The starting design was a nanobody modelled against Sugar fermentation stimulation protein B, with its CDR3 and part of its framework lying across a patch of helices and neighbouring loops.

Target sequence: MKNQFVDWHSADIIAALRKKGTSLAAVSRSAGLSSSTLANALSRPWPKGERLIAEALGIDPWVIWPSRYHDPVTHEFIDRRRSIRQR

Starting nanobody: EVQLLESGGGEVQPGGSLRLSCAASGFTDDFVAESWYRQAPGKQREWVSVILSSGIYDYAESVKGRFTISRDNAKNTLYLQMSSLRAEDTAVYYCARLWMPSKDLPWYSWGQGTLVTVKP

All structures and binding effects described here were computed, and none was measured in an experiment. Numbering runs sequentially along each chain and follows no antibody scheme.

In CDR3, Leu98 and Tyr108 lay against target Trp8 and Asp12, the tyrosine also hydrogen bonding to that aspartate. Binder Pro106 sat among target Trp8, Leu57 and Ile59, while binder Met100 and Asp104 met target Lys20. From the other CDRs, Val32 and Leu52 converged on target Ala15. Framework residues Arg45, Trp47 and Trp110 reached target Asn3, His9 and Val6, respectively.

Leu52Met/Pro106Val gave a worse predicted binder than the start. The variant could not be placed reliably on the target, so its contacts were unknown. Binder Leu52 had covered target Ala15, and the proline ring had fitted against target Trp8, Leu57 and Ile59. Valine may have loosened CDR3, but the two substitutions could not be judged separately.

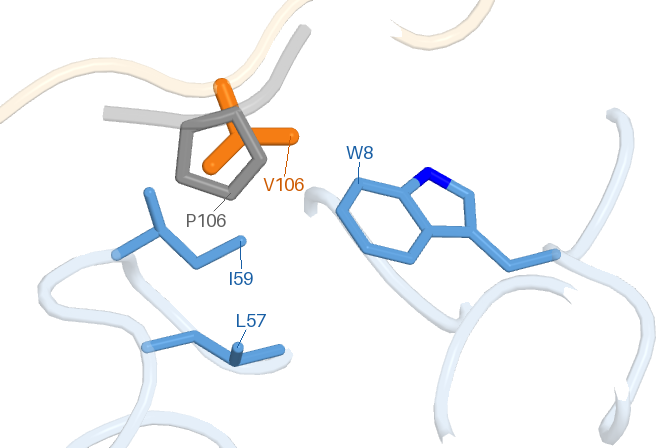
Pro106Val is shown with the old side chain in gray, the new one in orange, and target Trp8, Leu57 and Ile59 in blue. Throughout, dashed lines are the polar contacts of just the one model drawn; only those that persist from model to model count as bonds in the text.

The Leu52Tyr form of the starting design was predicted to grip the target far more tightly, and it became the running best. Where leucine had reached only target Ala15, tyrosine also covered Ala11 and Asp12 and hydrogen bonded to both the backbone and side chain of Asp12. Small alanines leave room on a helix for a flat ring, which probably helped position the hydroxyl. Binder Tyr37 also picked up target Val6.

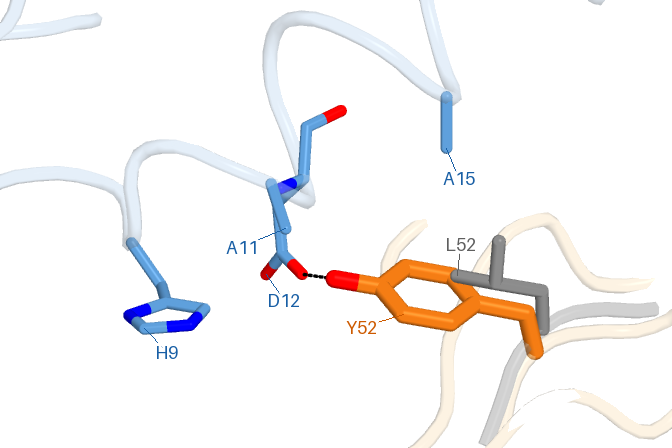
Leu52Tyr is shown beside target His9, Ala11, Asp12 and Ala15.

Leu105Lys/Tyr108Ile seemed to help modelled binding, and both substitutions were carried forward. Binder Lys105 lay along target Gly58 and Ile59, where leucine in the running best had met only Gly58. Binder Ile108 stayed against target Trp8 and Asp12 without the tyrosine's hydrogen bond, and binder Tyr37 left target Val6 to bond with Asp12. Binder Leu98 gained target Ala15 and Ala16, suggesting that CDR3 had settled closer, although binder Tyr52 lost target Ala11 and its bond to the Asp12 backbone.

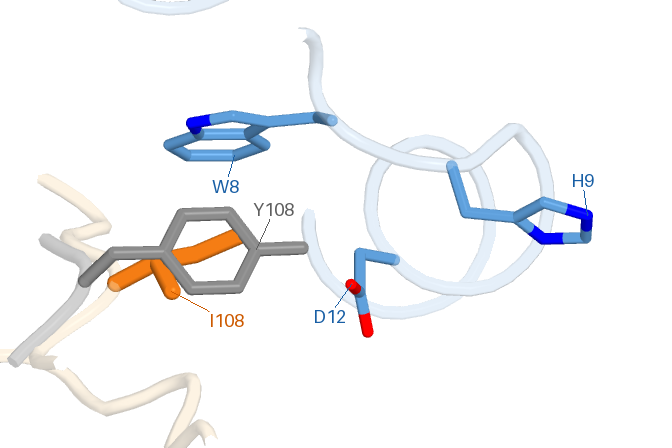
Tyr108Ile is shown with target Trp8, His9 and Asp12.

The Tyr52Phe/Lys105Val/Pro106Ile variant, built from this new running best, was predicted to be much the weaker binder. No dependable complex emerged. Binder Pro106 had nestled among target Trp8, Ala16, Leu57 and Ile59, and adjacent beta-branched residues might have distorted that part of CDR3, though no single substitution could be blamed.

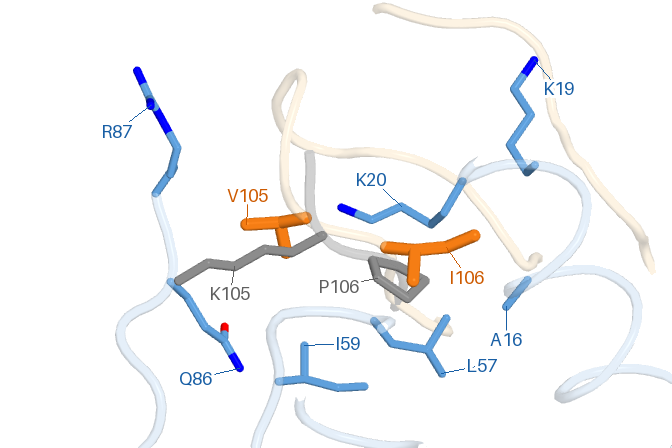
Pro106Ile and Lys105Val are shown near target Ala16, Lys19, Lys20, Leu57 and Ile59.

Tyr52Asn/Asp104Glu made a worse binder in the calculations. Asparagine gave up the tyrosine's contact with target Ala15 and found no lasting replacement. Binder Glu104 kept the backbone hydrogen bond to target Lys20 but lost the salt bridge, despite carrying the same charge as aspartate. Either loss could have mattered.

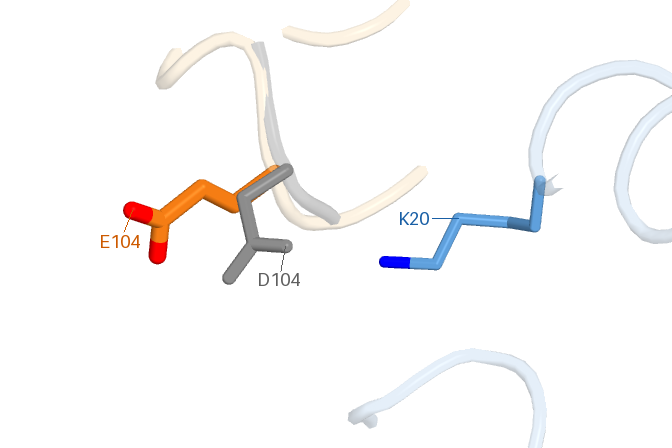
Asp104Glu is shown next to target Lys20.

The Tyr52Leu form was expected to hold the target about as tightly as the running best, and tyrosine stayed. Leucine only grazed target Ala15, while binder Arg45 lost its bond to target Asn3 and binder Leu98 slipped off Ala15. In this background tyrosine had itself been touching only Ala15, which may explain why its earlier advantage over leucine had faded.

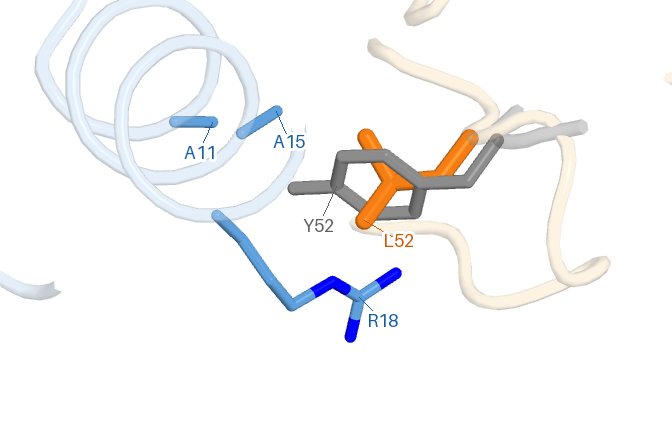
Tyr52Leu is shown with target Ala11, Ala15 and Arg18.

Ser35Phe/Tyr52Phe/Asp104Tyr appeared to hurt predicted binding badly, leaving no trustworthy placement. Binder Ser35 had been just within reach of target Asp12, where a phenyl ring might have crowded the carboxylate. Replacing binder Asp104 also removed the charge that had paired with target Lys20, and the separate effects remained unresolved.

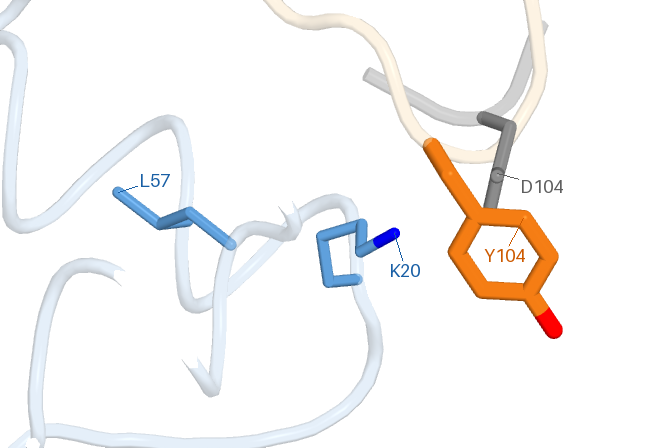
Asp104Tyr is shown near target Lys20 and Leu57, with the variant laid onto the earlier design's pose.

The Ile108Phe variant was computed to be a weaker binder than the running best. Both side chains met target Trp8 and Asp12, but their neighbours responded differently. Binder Tyr37 traded its Asp12 bond for contact with target Val6, and binder Leu98 lost target Ala15 and Ala16, although binder Tyr52 regained target Ala11 and a bond to Asp12. The larger ring may have changed how the loop seated.

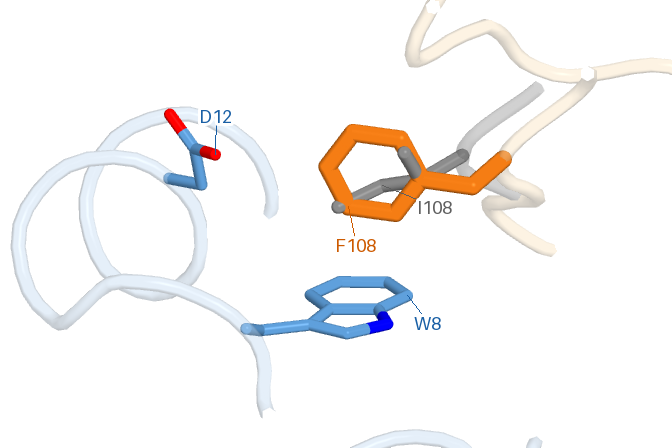
Ile108Phe is shown against target Trp8 and Asp12.

Val32Ile/Ala33Ser/Val50Tyr produced a better predicted binder, which became the running best. Binder Ile32 kept the valine's contacts with target Ala15 and Lys19. Binder positions 33 and 50 had merely brushed target Asp12; now Ser33 hydrogen bonded to it and Tyr50 rested on target Ala11. Binder Tyr52 also gained Ala11 and bonded to its backbone. These additions plausibly outweighed the loss of the bonds from binder Tyr37 and Arg45 and of binder Leu98's contact with Ala15, but the credit belonged to the group.

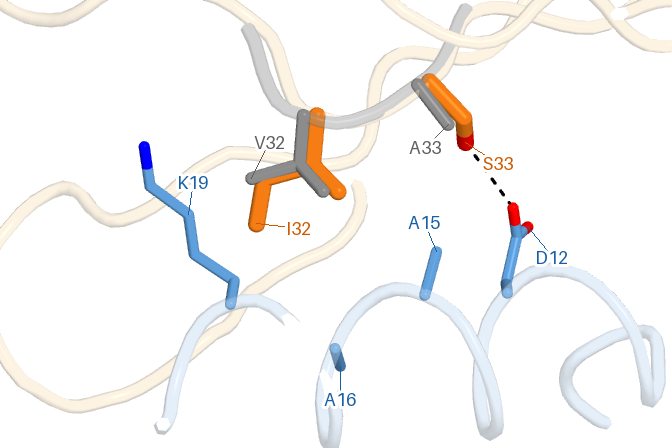
Val32Ile and Ala33Ser are shown with target Asp12, Ala15, Ala16 and Lys19.

The Asp104Trp form was predicted to grip the target far less tightly. Its backbone hydrogen bond to target Lys20 survived, and the indole even lay against that lysine, so the contacts did not explain the drop. An acid may simply have suited the positive surroundings of target Lys19 and Lys20 better than a bulky neutral ring.

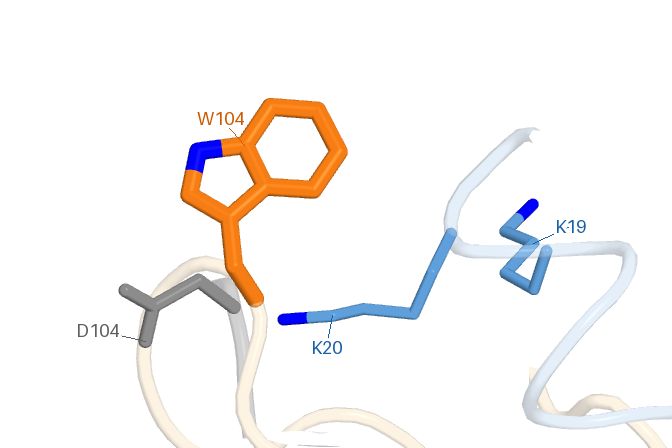
Asp104Trp is shown beside target Lys19 and Lys20.

Ile108Tyr seemed to hurt computed binding. Isoleucine had been touching only target Trp8, whereas tyrosine added contact and a hydrogen bond with target Asp12. Binder Tyr52 also bonded to Asp12 and binder Tyr50 reached target His9, but binder Trp107 came away from target Val63. Together with the phenylalanine result, this suggested that a ring at 108 fitted less well, even with extra hydrogen bonds.

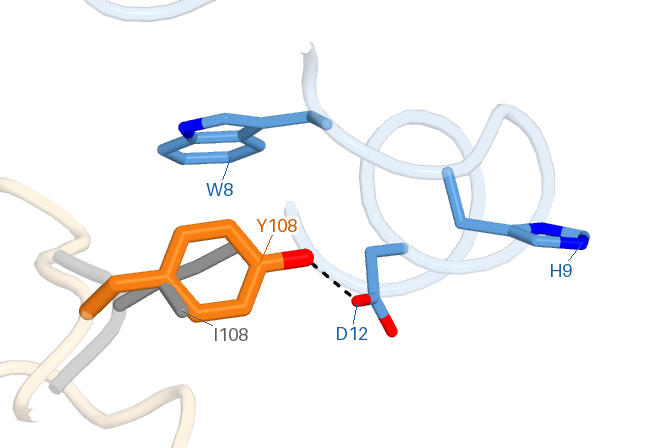
Ile108Tyr is shown with target Trp8, His9 and Asp12.

Built from the running best, Tyr52Lys/Leu98Ile/Ile108Gln was by far the weaker binder in the model. Binder Lys52 still lay over target Ala11 and Ala15 but lacked the bond to the Ala11 backbone. Binder Ile98 and Gln108 kept their predecessors' partners, including target Trp8, and some packing was gained elsewhere. Such modest changes hardly accounted for the result, though a polar amide may have been a poor cover for the indole.

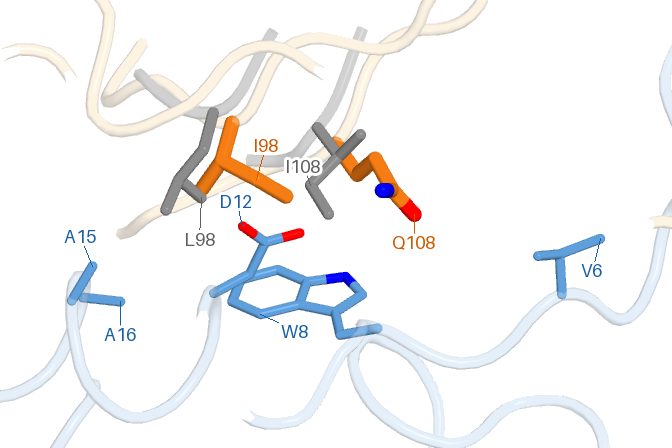
Leu98Ile and Ile108Gln are shown among target Val6, Trp8, Asp12, Ala15 and Ala16.

Ile32Leu/Leu98Lys/Lys105Gln gave a much worse predicted binder, with no settled position on the target. Binder Ile32 had met target Ala15 and Lys19, and binder Lys105 target Ile59. Although lysine at binder position 98 could in principle pair with target Asp12, it would put a charge where leucine had covered target Trp8, one possible cost among these substitutions.

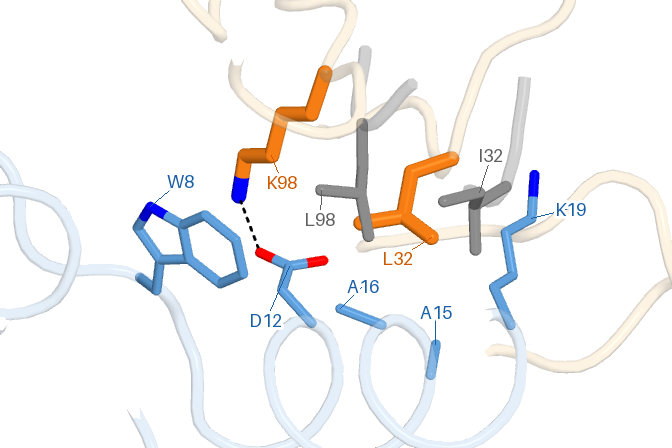
Ile32Leu and Leu98Lys are shown with target Trp8, Asp12, Ala15, Ala16 and Lys19.

The Ser33Tyr/Trp107Tyr form was expected to hold the target much less tightly, and its docking was uncertain. The serine had bonded to target Asp12 and the tryptophan had leaned on target Val63. Tyrosine carries its hydroxyl much farther out than serine and offers less surface than tryptophan, so either site could have suffered.

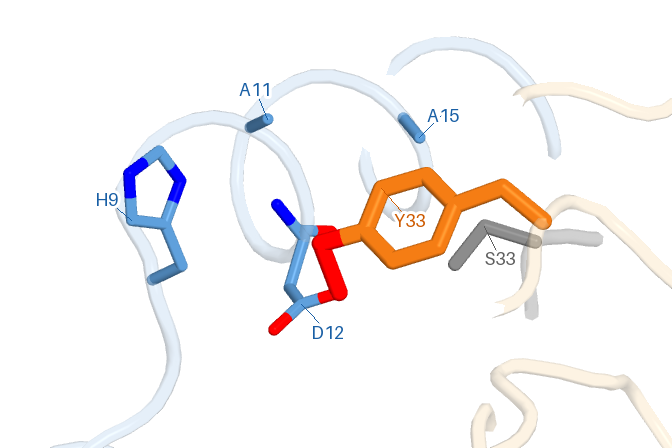
Ser33Tyr is shown near target His9, Ala11, Asp12 and Ala15.

Ile32Phe/Tyr50Met/Trp107Ile appeared to weaken modelled binding, and the nanobody adopted a different pose. The old side chains had touched target Ala15, Lys19, Ala11 and Val63. Now binder Phe32 made backbone hydrogen bonds to target Asp60 and Trp62, binder Met50 met target Phe5, His70 and His75, and binder Ile107 met target Arg81. So broad a rearrangement said little about any individual position.

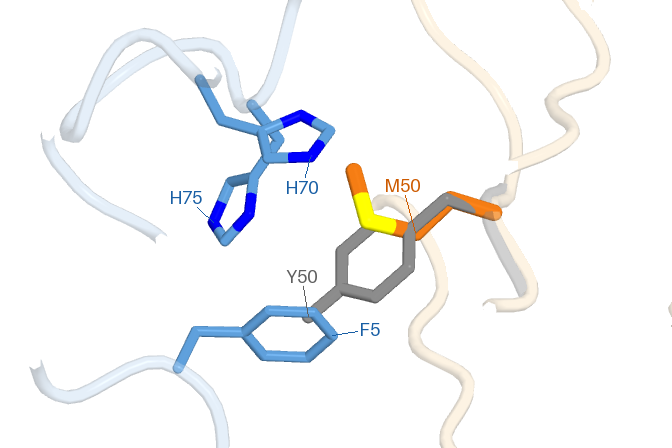
Tyr50Met is shown with target Phe5, His70 and His75, with the old binder laid onto the new pose.

The Ser33Arg/Leu98His/Pro106Leu variant was computed to be far weaker than the running best, and yielded no convincing complex. It replaced the small hydroxyl facing target Asp12, along with the leucine and proline that flanked target Trp8. Crowding, added polarity and a looser loop were all plausible causes.

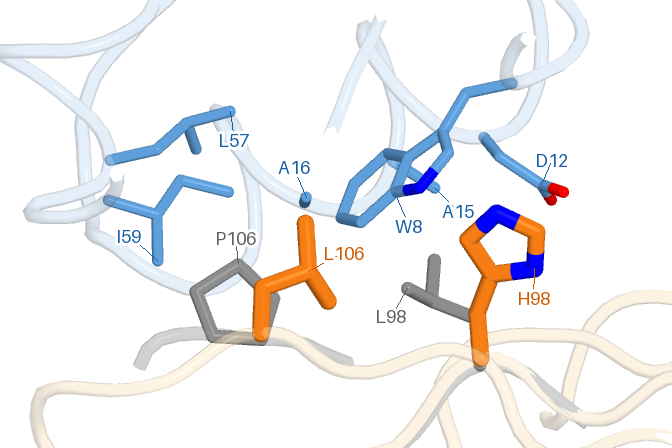
Pro106Leu and Leu98His are shown near target Trp8, Asp12, Leu57 and Ile59, with the variant laid onto the earlier design's pose.

Tyr50Trp brought essentially no change in predicted binding, so tyrosine was retained. The indole kept target Ala11 and extended to His9, while binder Tyr52 gained hydrogen bonds to target Asp12 and binder Lys105 reached target Gly58. The site apparently accepted either ring, and the added contacts brought no clear benefit.

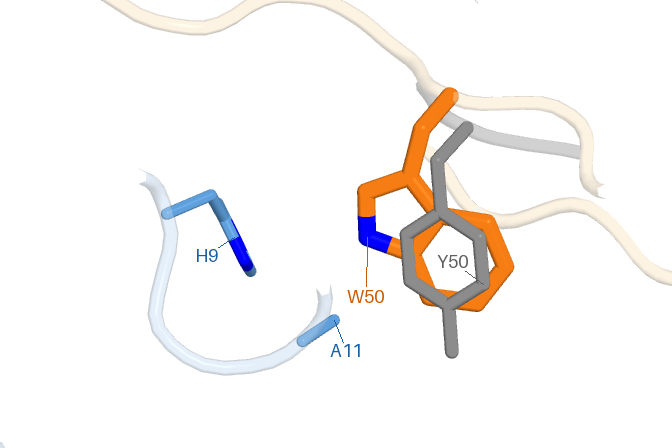
Tyr50Trp is shown beside target His9 and Ala11.

Met100Arg/Trp107Arg seemed to damage predicted binding severely, and the variant could not be positioned with confidence. Methionine had lain along target Lys19 and Lys20, and tryptophan against target Val63. One arginine may have been repelled by the lysines and the other mismatched with the valine, but neither was tested alone.

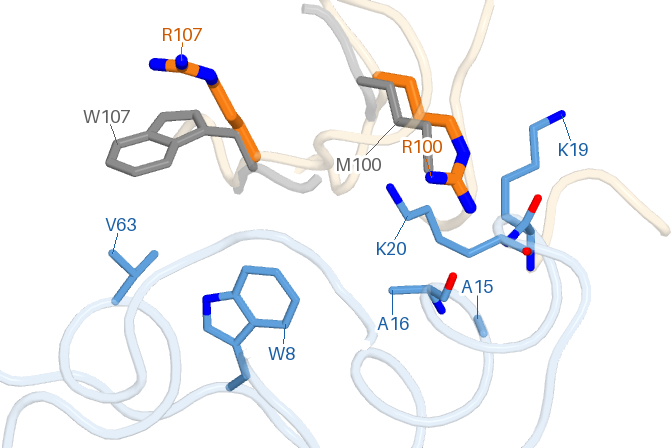
Met100Arg and Trp107Arg are shown near target Trp8, Lys19, Lys20 and Val63, with the variant laid onto the earlier design's pose.

The best design overall carried Val32Ile/Ala33Ser/Val50Tyr/Leu52Tyr/Leu105Lys/Tyr108Ile. It ranked far above the start in predicted binding, with a confidently modelled interface.

Final nanobody: EVQLLESGGGEVQPGGSLRLSCAASGFTDDFISESWYRQAPGKQREWVSYIYSSGIYDYAESVKGRFTISRDNAKNTLYLQMSSLRAEDTAVYYCARLWMPSKDKPWISWGQGTLVTVKP

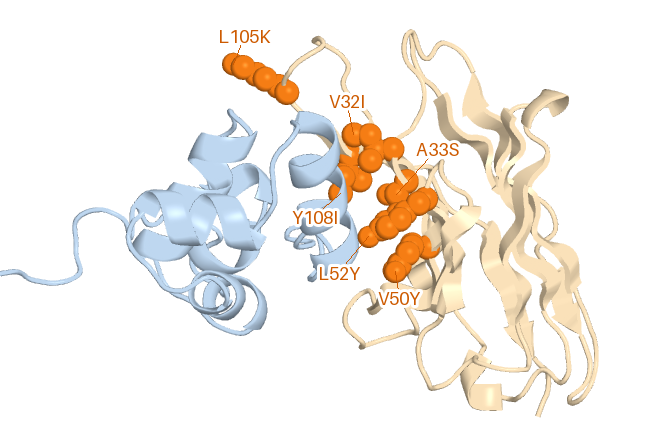
The whole final complex is shown with the target in pale blue, the binder in pale orange, and the side chains that differ from the start as orange spheres.

Against this target, the predictions favored a binder that covered Trp8 and the nearby hydrophobic surface with compact, nonpolar side chains. Binder Leu98, Pro106 and Ile108 filled that role, with Trp107 on target Val63 and framework Trp47 and Trp110 on target His9 and Val6. The cleanest evidence was at binder position 108, where isoleucine outranked both phenylalanine and tyrosine. Support for keeping positions 98, 106 and 107 came only from combined substitutions, and the framework tryptophans were never varied.

Along target Ala11, Asp12 and Ala15, the predictions favored an aliphatic residue at binder position 32, a small hydrogen bond donor at 33 and tyrosine or tryptophan at 50, taken as a set. Tyrosine at 52 was preferred where it could reach Ala11 and bond to the helix. Beside target Lys19 and Lys20, the favored binder residues were Met100 and Asp104. The predictions argued against tryptophan at 104 and, less directly, against bulk at 33 or 35, polar or charged residues facing target Trp8, and positive charge facing the lysines. Extra contacts alone were an unreliable guide to better predicted binding.